Student: The target is the addiction module toxin RelE: MHPIYFYRDKDGNRPIAAYIAELTAKKDKDSRIKLNKIRDYIKALSEYGTRVGEPYIKHLNGDIWELRPLRDRILFAAWYQGGFVLLHQFIKKTQKTPAREIERAQKNLADLIERGVTYESE

The starting minibinder is: MSEEEKKEDNRLFLKGLMNRAIEIIADYEGGIEESEEELKEIAKRLSDALAKGNYDPETRKEVERLIEKIIEILRSR

Tutor: All the structures and effects we discuss are a model's predictions, plausible but not verified by measurement.

Student: The first mutant has E to F at position 34, in a binder loop where E34 hydrogen-bonds to target Q95. What happens?

Tutor: The edit is computed to be neutral, so the starting design stays. F34 only grazes Q95. Binder I32 loses its packing against Q95 while the backbone of binder E33 gains a hydrogen bond to it, perhaps compensating.

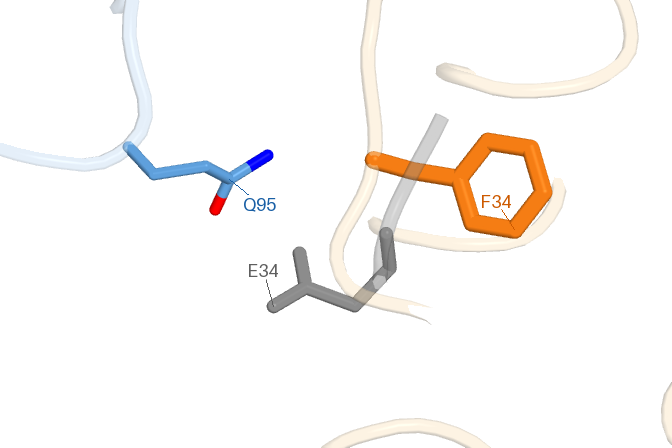
E to F at position 34, with the old binder overlaid on the new pose, the old side chain gray, the new one orange and target Q95 blue. Throughout, dashed lines are the polar contacts of just the one model drawn; the text goes by what most predictions agree on, which may be fewer bonds.

Student: What about N to E at position 19? In the binder's first helix, N19 hydrogen-bonds to target K37 and Y41 and rests against K37 and L70.

Tutor: That is computed to be strongly unfavorable, and no reliable binding pose emerges. An acid near a lysine seems attractive, but glutamate may be too long here.

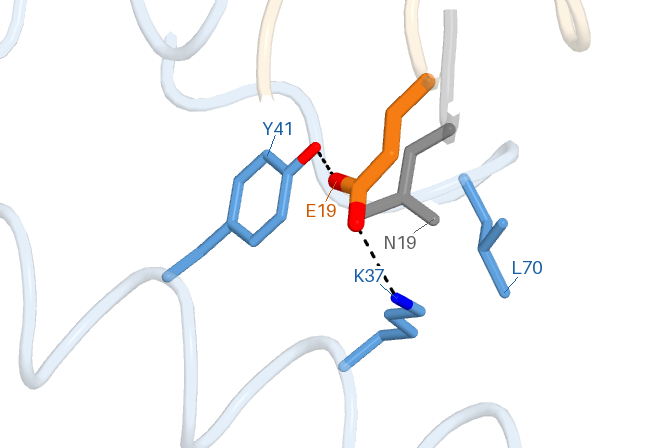
N to E at position 19, with target K37, Y41 and L70.

Student: And G to F at position 16 with E to L at position 23? The G16 backbone hydrogen-bonds to target Y56, while E23 lies against target L70 and K92 and forms salt bridges with R73 and K92.

Tutor: The pair is computed to be strongly unfavorable, leaving the binder's placement uncertain. The ring may crowd the target, and leucine cannot form salt bridges, but this mutant doesn't separate those effects.

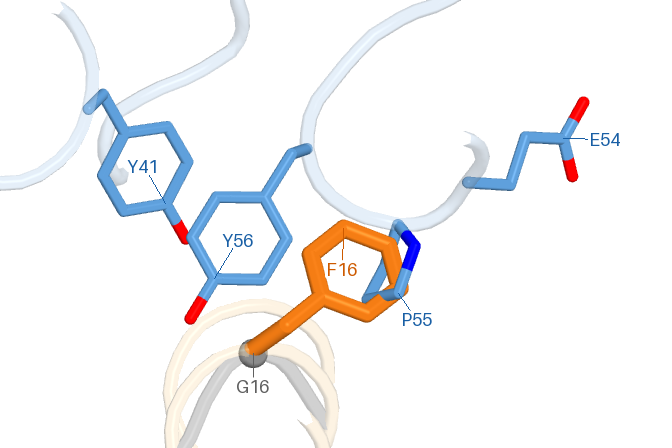
G to F at position 16, overlaid on the earlier pose, with target Y41, E54, P55 and Y56.

Student: How does G to M at position 16 fare alone, at that same contact with target Y56?

Tutor: It is computed to be unfavorable, with no dependable pose. The helix probably comes too close to the target here to fit a large side chain.

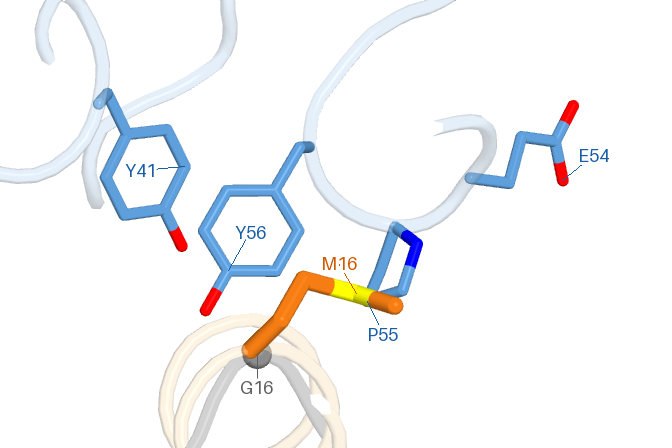
G to M at position 16, overlaid on the earlier pose, with target Y41, E54, P55 and Y56.

Student: What of N to D at position 19, where asparagine hydrogen-bonds to target K37 and Y41?

Tutor: Computed to be favorable, this becomes the best design so far. D19 forms a salt bridge with K37, keeps the Y41 hydrogen bond, and packs against both and target L70. Aspartate likely supplies charge without glutamate's extra length. Binder E34 also gains contacts with target K92 and Q95, though binder R20 nears the similarly charged target R73.

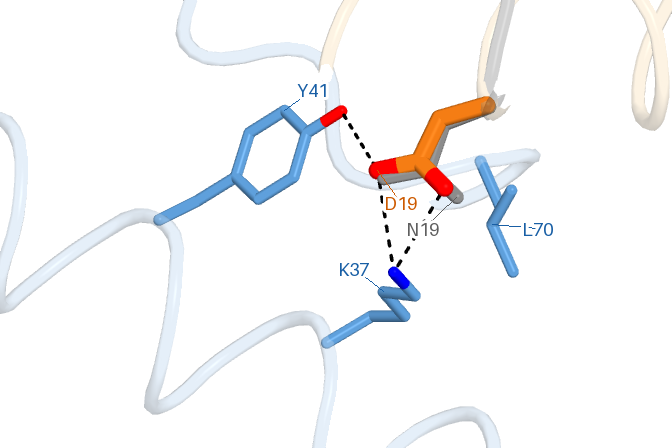
N to D at position 19, with target K37, Y41 and L70.

Student: In the binder's second helix, E41 has no lasting target contact. What does E to R at position 41 do?

Tutor: It is computed to be favorable and is carried forward. R41 only brushes target E54, so the benefit may come from longer-range attraction. Binder R20 also leaves target R73, while binder E34 loses its added contacts.

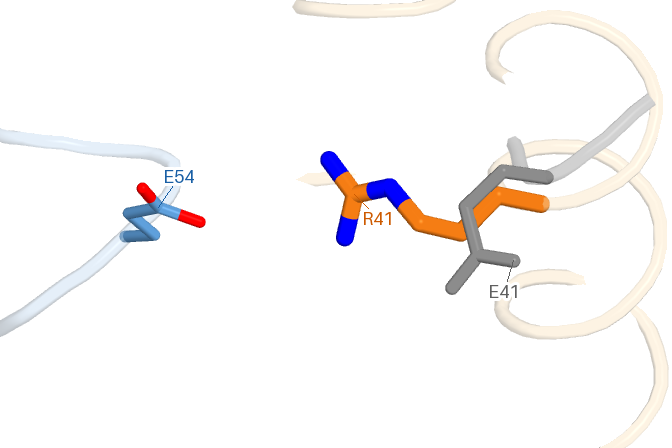
E to R at position 41, with target E54.

Student: Suppose L to F at position 12 accompanies G to M at position 16? L12 sits against target Y48 and Y56, and both old residues make backbone hydrogen bonds to Y56.

Tutor: Together they are computed to be strongly unfavorable, and the complex has no convincing arrangement. Crowding is plausible, but methionine is already unfavorable in an earlier mutant, so the role of F12 is unclear.

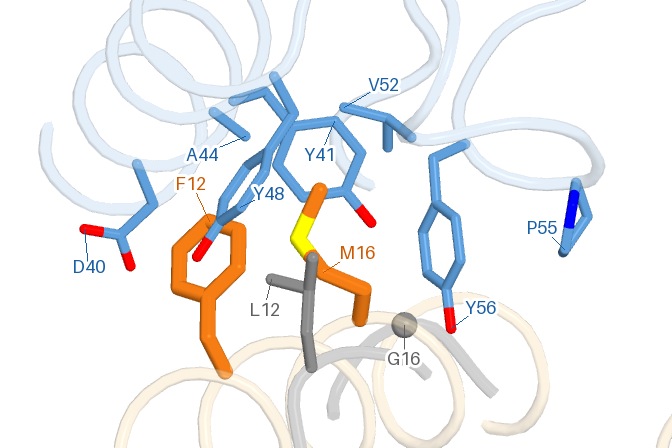
L to F at position 12 and G to M at position 16, with target residues including Y41, Y48 and Y56.

Student: Binder D27 forms salt bridges with target R71 and K92 and hydrogen-bonds to Q95. How about D to M at position 27?

Tutor: This mutant is computed to be strongly unfavorable and cannot be placed with confidence. That basic patch probably needs an acidic partner.

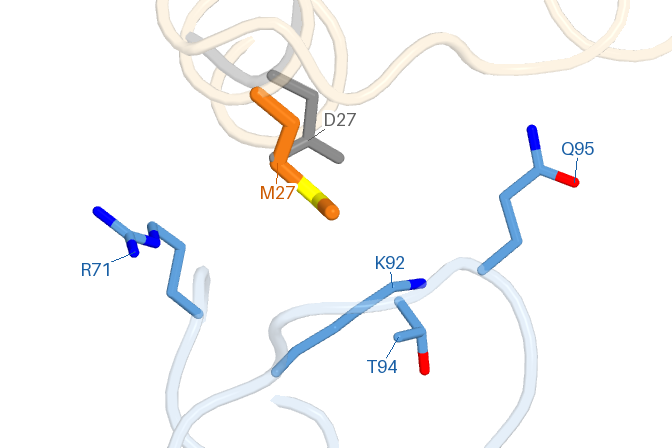
D to M at position 27, with target R71, K92, T94 and Q95.

Student: And L to Y at position 17, where leucine just skims target P55?

Tutor: The edit is computed to be favorable and joins the best design so far. Y17 packs against P55, while binder F13 stops doing so. An aromatic face likely suits the proline ring.

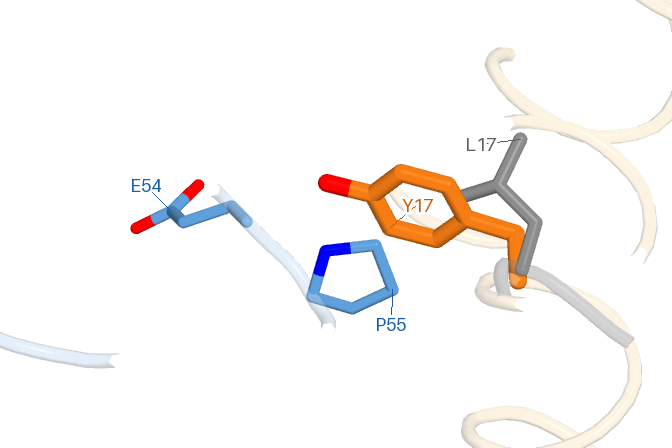
L to Y at position 17, with target E54 and P55.

Student: What about D to M at position 19? The aspartate pairs with target K37, hydrogen-bonds to Y41 and touches L70.

Tutor: That is computed to be strongly unfavorable. M19 lies against K37 and Y41, but the salt bridge, hydrogen bond and L70 contact are gone. The site seems to prefer a short polar side chain.

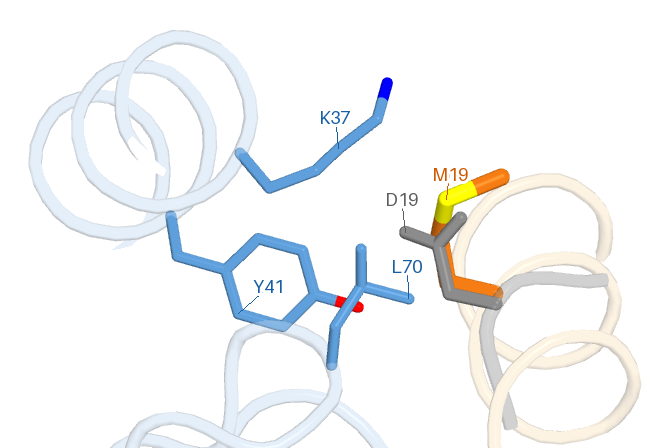
D to M at position 19, with target K37, Y41 and L70.

Student: The backbone of binder A26 hydrogen-bonds to target R71. What follows from A to E at position 26?

Tutor: The result is computed to be about neutral, so alanine stays. E26 hardly contacts R71 and forms no salt bridge, which may be why the charge adds nothing.

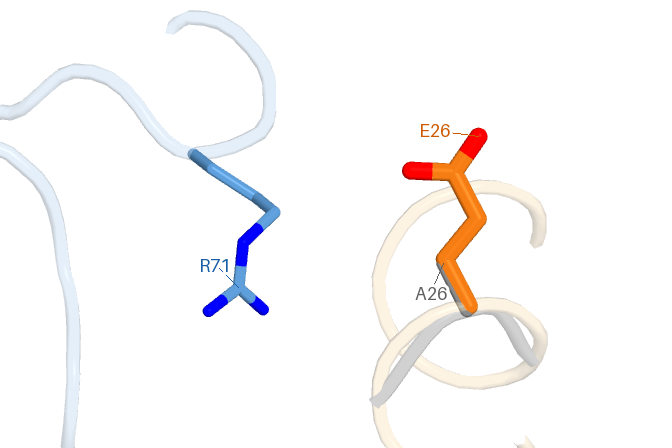
A to E at position 26, with target R71.

Student: How about D to F at position 9 with F to L at position 13? D9 grazes target Y48, and F13 now lacks a consistent contact.

Tutor: The combination is computed to be favorable, and both edits are kept. F9 packs against target Y48 and V52, L13 lightly meets V52, E54 and P55, and binder L12 gains contact with target A44. Better hydrophobic coverage is the likely reason, though neither edit can take sole credit.

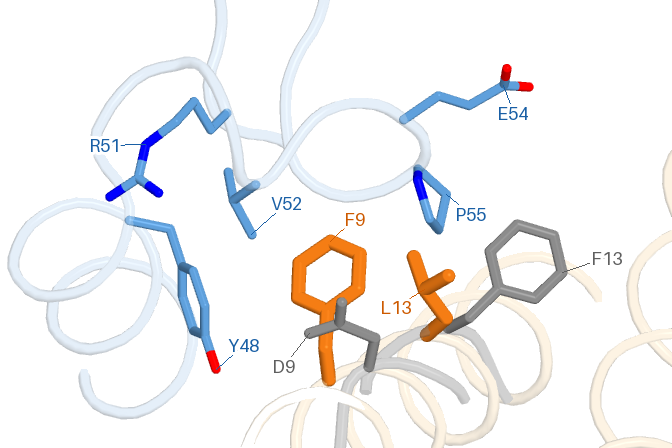
D to F at position 9 and F to L at position 13, with target Y48, R51, V52, E54 and P55.

Student: And F to W at position 9 with R to E at position 20? F9 covers target Y48 and V52, while R20 sits near the positive target residues R68 and K92.

Tutor: This pair is computed to be strongly unfavorable. W9 keeps both contacts and E20 just reaches target P55, but binder L12 loses its packing with target A44, as does binder Y17 with target E54. The helix may shift, outweighing any relief of repulsion, and either edit could be responsible.

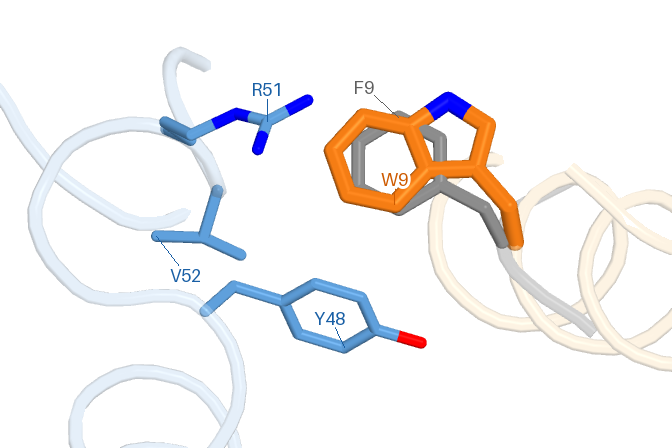
F to W at position 9, with target Y48, R51 and V52.

Student: In the best design so far, Y17 rests on target E54 and P55. What does Y to R at position 17 do?

Tutor: It is computed to be strongly unfavorable, yielding no trustworthy pose. Possible attraction to E54 apparently cannot replace the ring's packing.

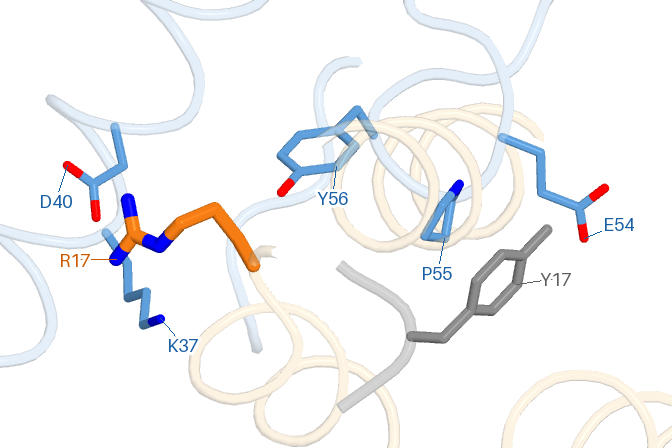
Y to R at position 17, overlaid on the earlier pose, with target residues including E54, P55 and Y56.

Student: And Y to F at position 17, starting from those same contacts?

Tutor: That is computed to be neutral, so tyrosine stays. F17 still packs against target E54 and P55, suggesting that the hydroxyl matters little.

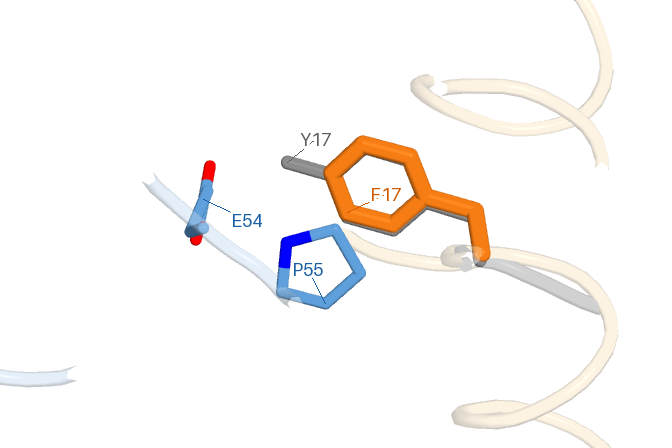
Y to F at position 17, with target E54 and P55.

Student: What about Y to K at position 17, again replacing the ring beside target E54 and P55?

Tutor: Lysine is computed to be strongly unfavorable, with the pose unresolved. As with arginine, a flexible, charged chain seems a poor substitute for a ring.

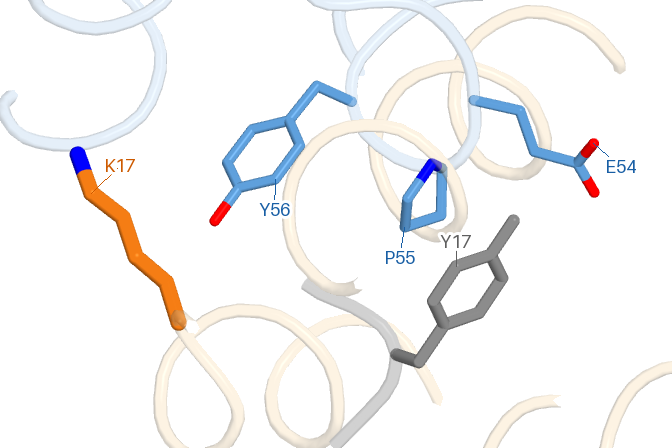
Y to K at position 17, overlaid on the earlier pose, with target E54, P55 and Y56.

Student: Which design is best overall?

Tutor: It combines D to F at position 9, F to L at position 13, L to Y at position 17, N to D at position 19 and E to R at position 41. It is computed to be strongly favorable relative to the start, with a confidently predicted interface.

Its sequence is: MSEEEKKEFNRLLLKGYMDRAIEIIADYEGGIEESEEELKRIAKRLSDALAKGNYDPETRKEVERLIEKIIEILRSR

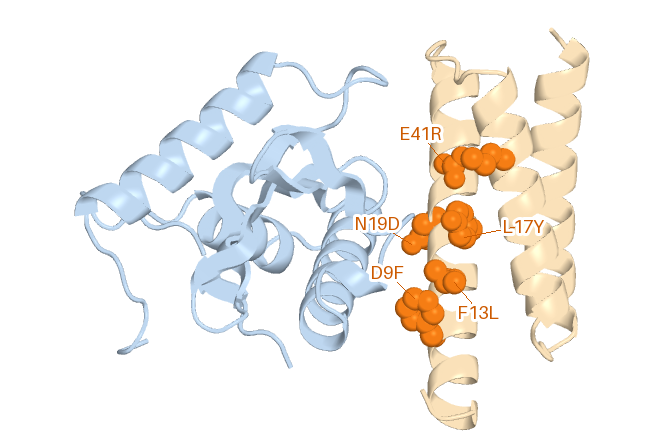
The final complex, with the target pale blue, the binder pale orange and side chains that differ from the start as orange spheres.

Student: What does this target want from a binder?

Tutor: The predictions favor an interface carried mainly by the binder's first helix. Hydrophobic F9 and L12 cover target A44, Y48, V52 and Y56, glycine at position 16 sits close to Y56, and an aromatic ring at position 17 meets target E54 and P55.

Further along, they favor acids: a short aspartate at position 19 for target K37 and Y41, E23 for target R73 and K92, and D27 for target R71 and K92. The binder's loop at positions 32 to 34 holds target Q95, and in the final design its R41 and R45 form salt bridges with target E54.

They argue against bulk at position 16, long positive side chains at 17, longer side chains at 19 and losing the acid at 27. The edits at positions 12, 20 and 23, and tryptophan at 9, appear only in unfavorable pairs, so their individual effects remain unknown.